# Tuning a minibinder for a RecX family regulator

The target is a RecX family transcriptional regulator from Oenococcus oeni.

Target sequence: RLKDEKYLDDKIYAENFVRTQANLQAAGPLVISQKLKLVGIPNTDIEAALAVYETNDQMENALSLAEKYQKHYSKNSIIKQKQKINQALYTKGYDSDLIKATIDKLVFEEDNKQQLE

Starting minibinder: MSEAERAFLVRILRILPQIAYALDEYKEAVKESGDGDEDLDDIVDDILSFLFNQEDSIFDYIEENQ

Backbone model:
């Protein structure tokens, strides 16, 4: 009986952790999974909880962060900005394909310079 | 760190998302109703920020002291 209550607690905790990390912290799925593993949540519960964190939601979160990082690194060259944003999103737990797609959606100053003259 | 210390910290970690979720539900309800109070919204945001900071600190401590 206590074991059944622990299993419900694991599933509920994983669901709440994913939801709050994704919605309120814009955390990526790789870091969310890593932290759940650290505290002993079974992989099946982690996978089930992350299933609702769909790629479109991940992209929306990653883009929101990337725009903030872009503002933060605005004094750097565009190449350096992209490198810094890539590393920051990687640290937040997003995979490399999603990071690349996110950075490709950003608008940089050089993309707009053709209208300056 | 001891098994008892780890179990205590993990127990705290399991509670924090429940609190954060409840506070987020409040914010969603206020957003829909339009009955928000700016002072209460600030209190809720401060609590959420504190909870996430402590959550991160506890995870870091567990990872560093395994």
């Amino acid at each position: 009986r206590l074991k059944d209550e622990k299993y419900l607690d694991d599933k509920i905790y994983a669901e709440n952790f994913v939801r709050t990390q994704a919605n309120l912290q814009a955390a990526g799925p790789l870091v969310i999974s890593q932290k759940l593993k650290l505290v002993g949540i079974p992989n099946t519960d982690i996978e089930a909880a992350l299933a609702v964190y769909e790629t479109n939601d991940q992209m929306e979160n990653a883009l929101s962060l990337a725009e903030k990082y872009q503002k933060h690194y605005s004094k750097n060259s565009i190449i350096k900005q992209k490198q810094k944003i890539n590393q920051a999103l990687y640290t937040k737990g997003y995979d490399s394909d999603l990071i690349k797609a996110t950075i490709d959606k950003l608008v940089f100053e050089e993309d707009n310079k053709q209208q300056l003259e | 760190m001891s098994e008892a210390e780890r179990a205590f910290l993990v127990r705290i970690l399991r509670i924090l998302p429940q609190i954060a979720y409840a506070l987020d539900e409040y914010k969603e309800a206020v957003k829909e109703s339009g009955d928000g109070d700016e002072d209460l919204d600030d209190i809720v945001d401060d609590i959420l920020s504190f909870l996430f900071n402590q959550e991160d600190s506890i995870f870091d401590y567990i990872e560093e002291n395994q």

Every structure here is predicted, and every verdict on binding is computed from those structures rather than measured.

## Round 1: E55Q

What happens to binding when the starting design, our first incumbent, carries E55Q? It probably deteriorates. On binder helix 2, E55 rests against the target's F17 and hydrogen-bonds to its Q21. The neutral glutamine only grazes both. Binder L13 gains contacts with target Y13 and V39, but these apparently do not compensate, and the starting design stays.

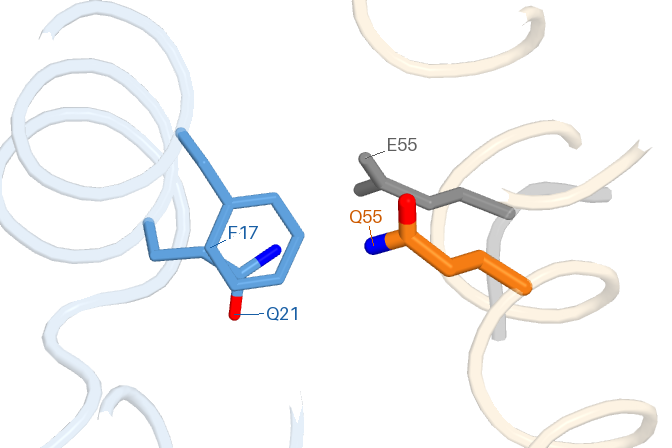
E55Q beside target F17 and Q21, with the old side chain gray, the new one orange and target residues blue. Throughout, dashed lines are the polar contacts of just the one model drawn; the text follows the consensus of the predictions, so the two can differ.

## Round 2: L13V and F59N

Is the interaction likely to be reinforced by L13V and F59N? No, it is likely undermined severely, with no reliable pose predicted. L13, on helix 1, only brushes the target, whereas F59, on helix 2, lies against target F17, K35 and V39. A small polar asparagine would cover that greasy patch poorly, though the valine may share the blame.

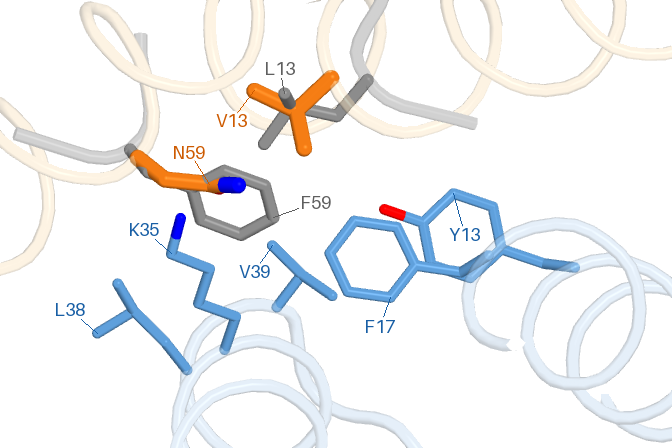
F59N and L13V near target Y13, F17, K35, L38 and V39.

## Round 3: V10A and L13R

Does the V10A/L13R variant represent an improvement? No, it is a large predicted regression, and the binder cannot be placed with confidence. Both positions lie on helix 1 near the target's V39. Alanine would trim the contact V10 makes there, while arginine would bring a charge to a nonpolar surface. Either could be costly.

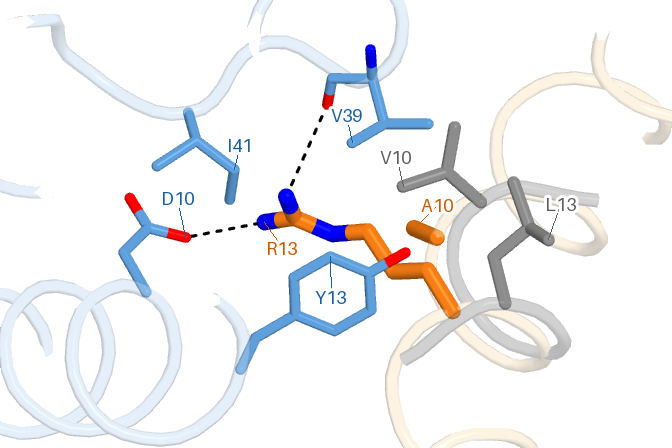
L13R and V10A near target D10, Y13, V39 and I41.

## Round 4: R14Y and I62W

What is the net effect of R14Y with I62W? A large loss in predicted binding. On helix 1, tyrosine keeps R14's contact with target Y13 but gives up its salt bridge to target D10. On helix 2, tryptophan adds to I62's packing on target L38, bonding to that residue's backbone and reaching V39. Binder R6 and V10 lose their hold on those same two residues, so the bulky ring may be displacing useful contacts.

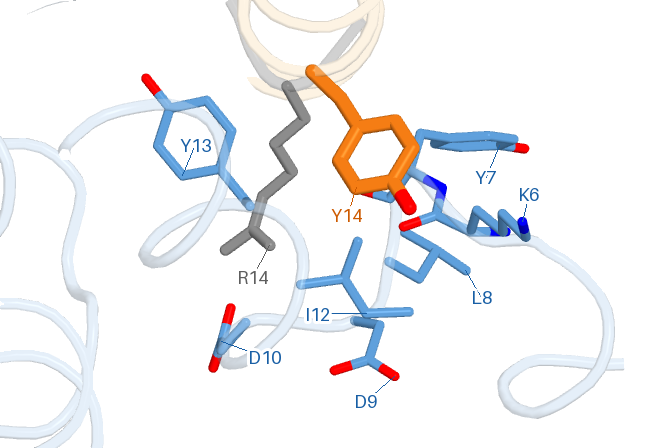
R14Y with target K6, D10, Y13 and their neighbors.

## Round 5: D24N and I62R

How does binding respond when the binder carries D24N and I62R? It probably deteriorates sharply, and no dependable pose emerges. In the incumbent, D24 on helix 1 touches the target's L24, and I62 touches its L38. Arginine seems a poor partner for leucine, but the lost charge at position 24 could matter too.

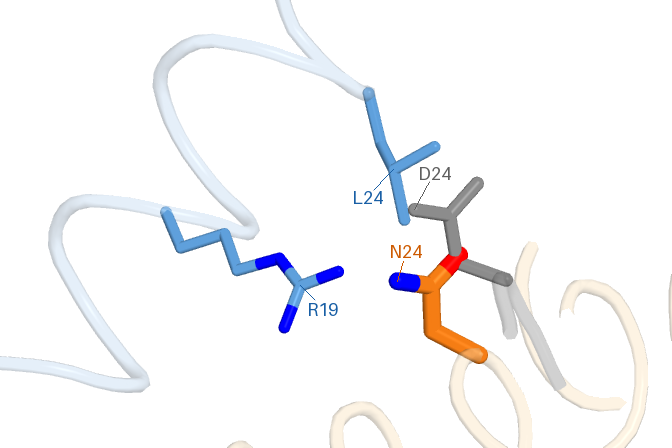
D24N near target R19 and L24.

## Round 6: F52L and I62L

Are F52L and I62L likely to reinforce the interaction? No, they likely undermine it. F52, on helix 2, spans target T20, L24 and Q25, and the smaller leucine misses T20. L62 lets go of target L38, as does binder R6. Despite new contacts from binder L13 and L48, these conservative swaps suggest that shape matters as well as hydrophobicity.

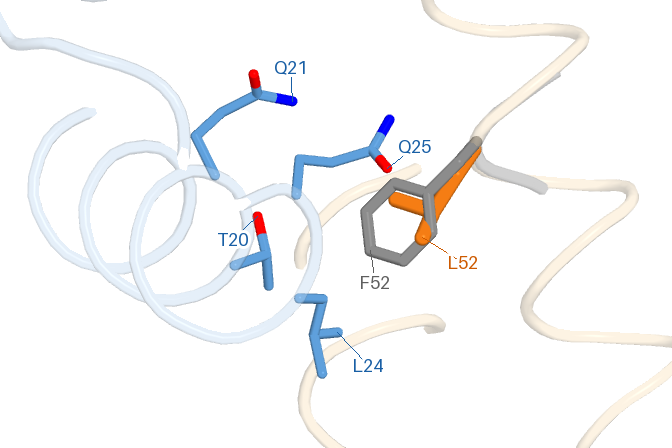
F52L beside target T20, Q21, L24 and Q25.

## Round 7: R14T and F59W

Is the R14T/F59W variant an improvement? No, the prediction is a major regression, without a trustworthy pose. Threonine is too short and too neutral to reproduce R14's salt bridge with target D10. Tryptophan may also be oversized for F59's seat on target F17, K35 and V39, though this round cannot separate the two effects.

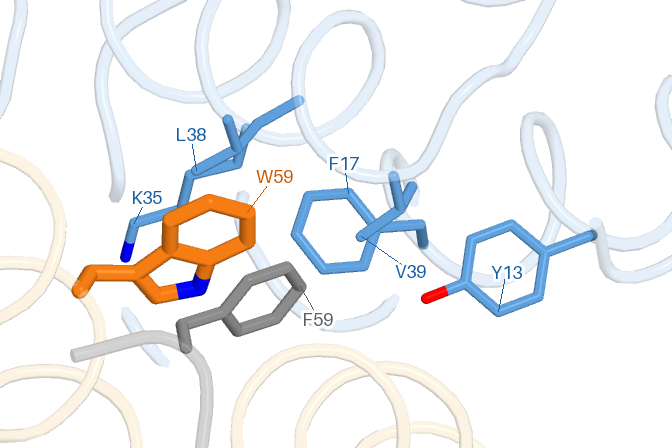
F59W near target Y13, F17, K35, L38 and V39.

## Round 8: L48K and E55K

What is the net effect of giving the incumbent L48K and E55K? A heavy predicted loss, with the binder's placement left uncertain. On helix 2, L48 skims target L24 and E55 bonds to target Q21. Lysine cannot accept a hydrogen bond as glutamate does, and the added positive charge may sit badly near a target face bearing R19 and K35.

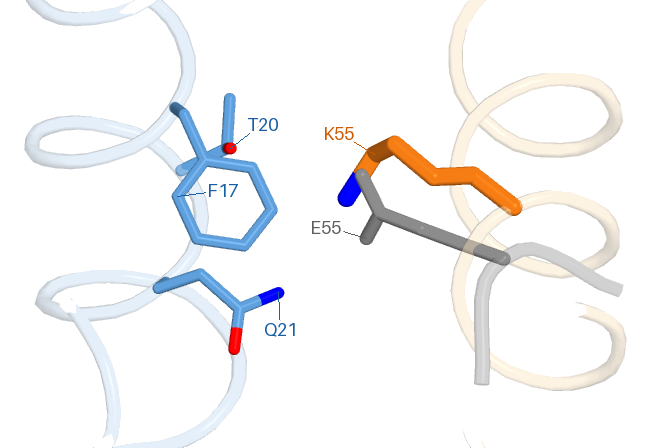
E55K near target F17, T20 and Q21.

## Round 9: D56Q and F59M

What happens to binding with D56Q and F59M on helix 2? It probably falls a long way. D56's salt bridge to target K35 becomes a neutral hydrogen bond. Methionine keeps F59's contacts with target F17 and K35 but trades V39 for L38. Weaker charge pairing and the loss of a flat, rigid ring are both plausible causes.

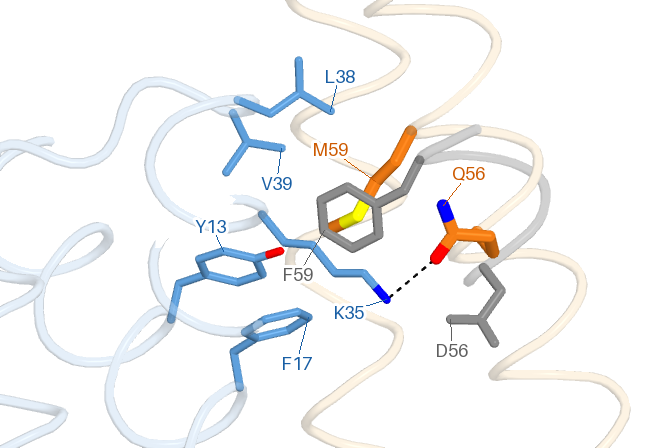
F59M and D56Q with target Y13, F17, K35, L38 and V39.

## Round 10: P17Q

Is P17Q likely to reinforce the interaction? Yes, it is likely reinforced. Glutamine touches the same target residues as proline did: Y13, N16 and F17. Farther along helix 1, however, binder Y21 now reaches target N16 and T20, and binder D24 forms a salt bridge with target R19. Proline distorts helices, so removing it may let this stretch settle against the target. Although binder E55 slips off target F17, this variant becomes the incumbent.

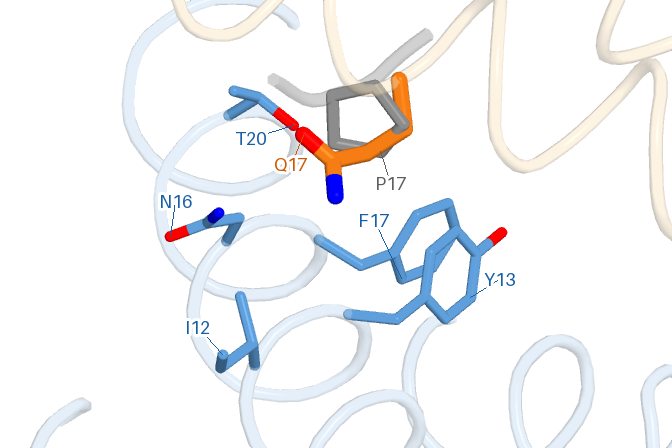
P17Q beside target Y13, N16, F17 and T20.

## Round 11: D24F and E25L

Does the D24F/E25L variant improve on the incumbent? Yes, it is a predicted improvement. D24 gives up its salt bridge to target R19 and its hydrogen bond to N23, while the phenylalanine lies across target R19, T20, N23 and L24. Burying that surface may be worth more than the polar bonds. Next door, E25 hardly meets the target and L25 makes no lasting contact, so the ring is the likelier contributor, though it is not tested alone. Both substitutions carry forward.

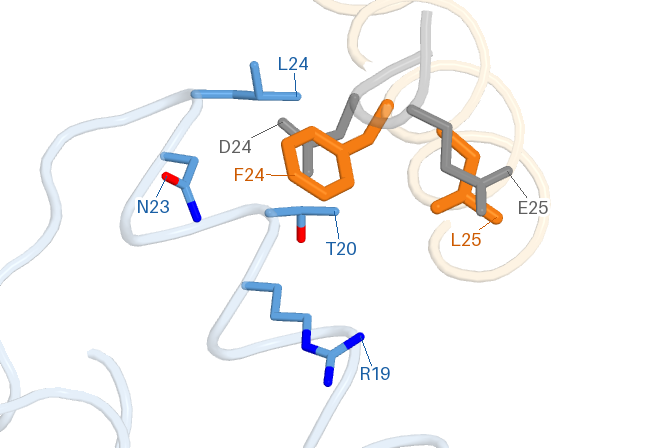
D24F and E25L near target R19, T20, N23 and L24.

## Round 12: S49D

What is the net effect of S49D? Essentially none is predicted. Neither serine nor aspartate at this helix 2 position holds a contact with the target, so the new charge has no evident partner. The incumbent keeps S49.

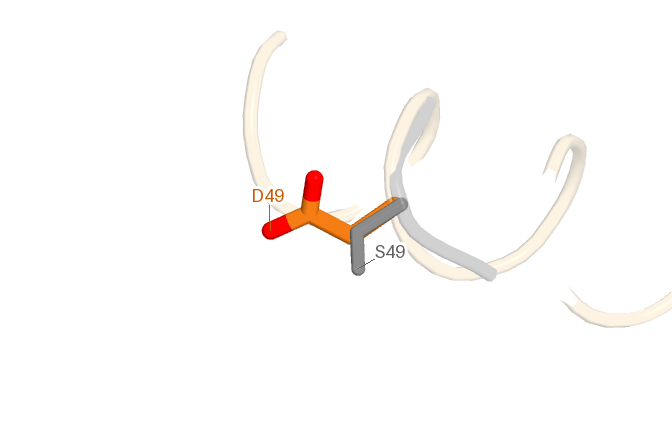
S49D, with no target residue close enough to be drawn.

## Round 13: E63I

What happens to binding when the binder carries E63I? It probably stays level. Near the end of helix 2, both side chains lean on target L38, suggesting that glutamate's carbon stem already does the job. A new hydrogen bond from binder Q17 to target T20 brings no clear benefit, and E63 stays.

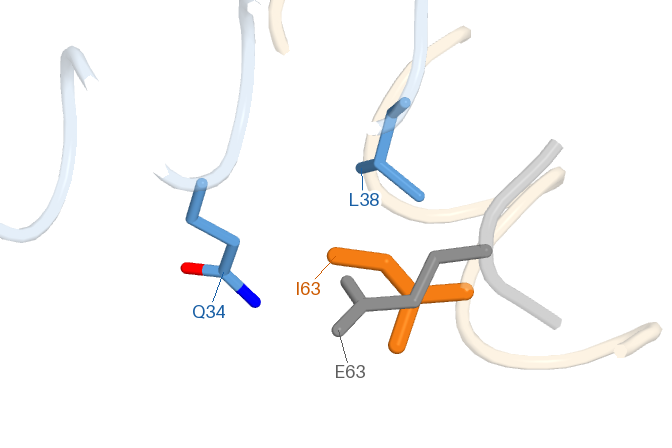
E63I beside target Q34 and L38.

## Round 14: Y21L and F59W

Is the interaction likely to be strengthened by Y21L and F59W? No, it is likely much weakened. On helix 1, leucine keeps Y21's contacts with target N16 and T20 but loses both the packing and the hydrogen bond to R19. W59 still touches target K35, L38 and V39, yet misses F17. Each substitution abandons part of the surface, and either may drive the loss.

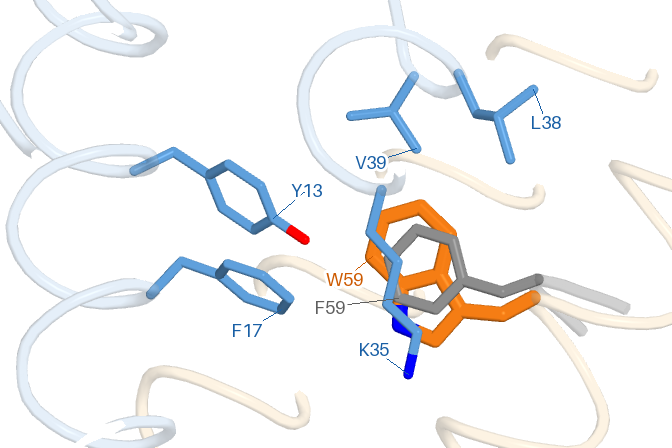
F59W with target Y13, F17, K35, L38 and V39.

## Round 15: V10F

Does V10F represent an improvement? No, predicted binding is neither better nor worse. The ring meets target V39 just as valine does, and finds no additional partner. Binder E55 regains its contacts with target F17 and Q21, to little apparent effect. The incumbent keeps V10.

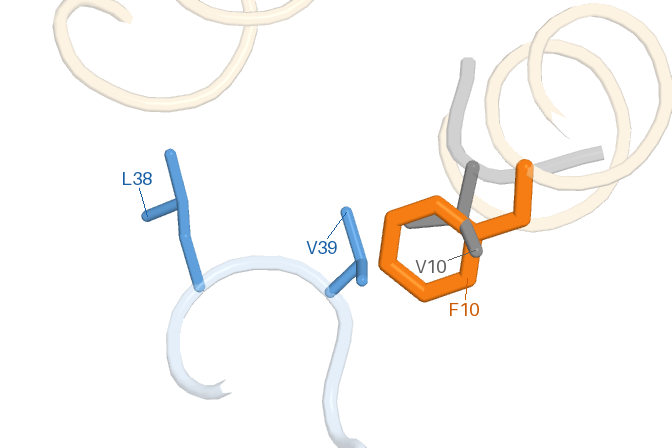
V10F beside target L38 and V39.

## Round 16: Y21W and E55Q

What is the net effect of Y21W with E55Q? A net gain in predicted binding. Tryptophan lies against target N16 and R19, giving up tyrosine's hydrogen bond to R19 and its contact with T20. Binder Q17 now bonds to T20 instead. A broad ring may suit arginine's flat, charged group, though the contacts alone do not explain the gain.

E55Q was unfavorable in round 1, but in this incumbent E55 only grazes target Q21, so there may be little left to lose. Neither substitution can take sole credit, and both carry forward.

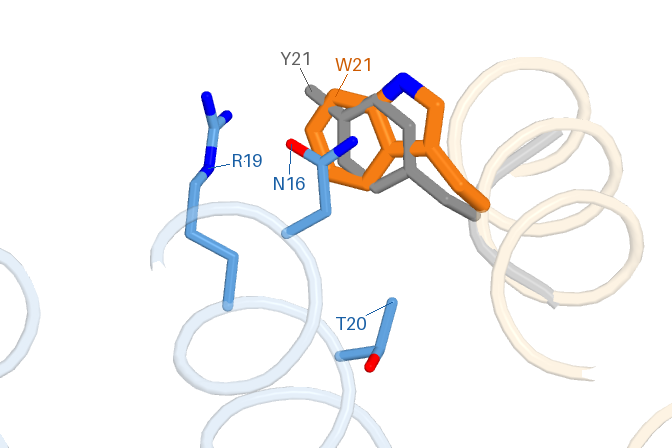
Y21W beside target N16, R19 and T20.

## Round 17: R14I and Q55L

How does binding fare with R14I and Q55L? It probably deteriorates badly. Isoleucine touches target L2 and Y13 but cannot keep the salt bridge to D10, and L55 loses even glutamine's faint contacts. Every replacement of R14 has come with a large predicted loss, which points to the salt bridge, although each had a companion substitution.

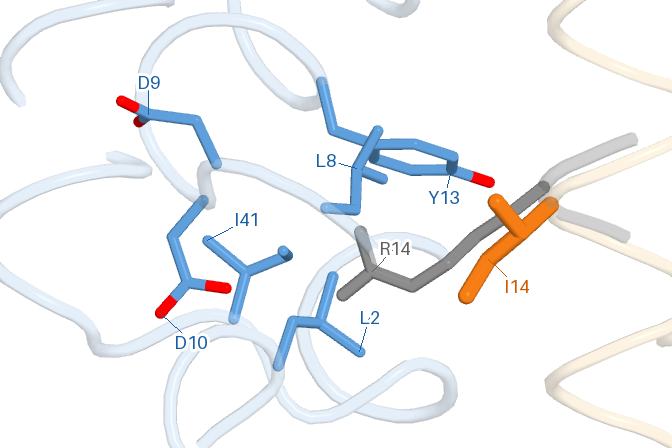
R14I with target L2, D10, Y13 and their neighbors.

## Round 18: K27I and L48E

Are K27I and L48E likely to reinforce the interaction? No, they likely leave it as is. K27 on helix 1 and L48 on helix 2 both rest on target L24, which their replacements only skim. These contacts seem dispensable, perhaps because binder F24 and F52 also cover that leucine. The incumbent is unchanged.

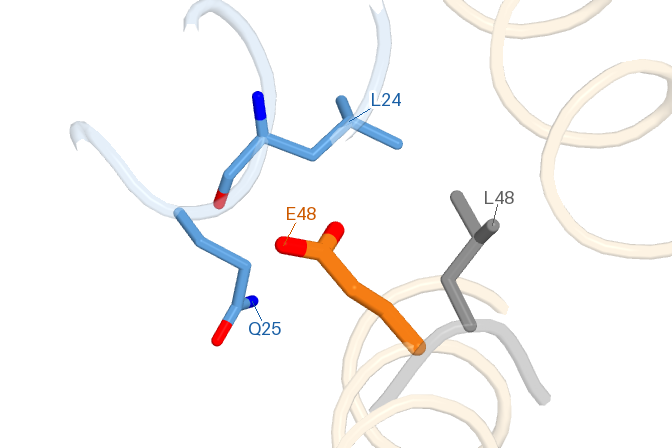
L48E near target L24 and Q25.

## Round 19: F59Q

Is the F59Q variant an improvement? No, it is a predicted regression. Glutamine bonds to the backbone of target K35 and keeps touching K35 and L38, but loses F17 and V39. With no companion substitution, this is direct evidence for phenylalanine here, presumably because it spans all four residues. F59 stays.

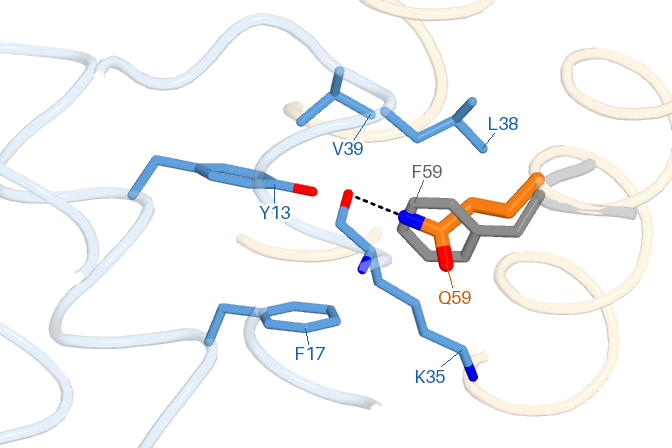
F59Q with target Y13, F17, K35, L38 and V39.

## What this target wants

The best design comes from round 16 and carries P17Q, Y21W, D24F, E25L and E55Q. It is predicted to bind far better than the start, with a confidently modelled interface.

Final sequence: MSEAERAFLVRILRILQQIAWALFLYKEAVKESGDGDEDLDDIVDDILSFLFNQQDSIFDYIEENQ

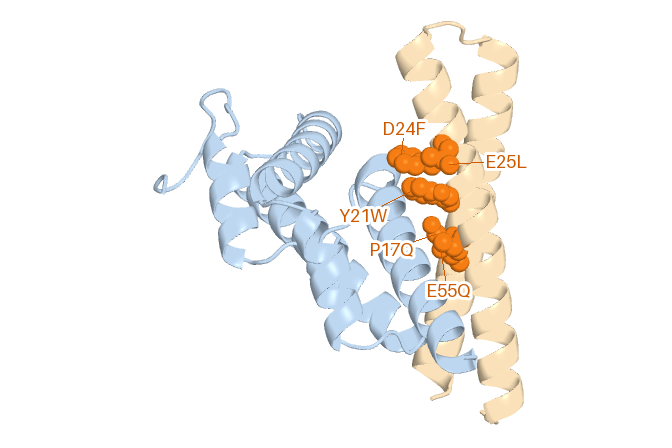
The final complex, with the target pale blue, the binder pale orange and side chains that differ from the start as orange spheres.

The predictions favor an interface carried by aromatic rings. On binder helix 2, F59 covers target F17, K35, L38 and V39, while F52 covers T20, L24 and Q25. On helix 1, they favor W21 against target N16 and R19, and F24 against T20, N23 and L24. At binder position 17, they prefer glutamine, which hydrogen-bonds to target T20 and the backbone of N16, over proline.

The favored designs also keep two salt bridges, binder R14 to target D10 and binder D56 to target K35, though neither is tested alone. Binder R6 bonds to the backbone of target L38, and a nonpolar residue at position 10 meets V39.

Binder positions 27, 48, 49 and 63 tolerate some change without a predicted gain, and position 55 seems to depend on context. The predictions argue against replacing F59 and, less directly, against shrinking the rings at 21 and 52, breaking either salt bridge or bringing positive charges to the nonpolar contacts.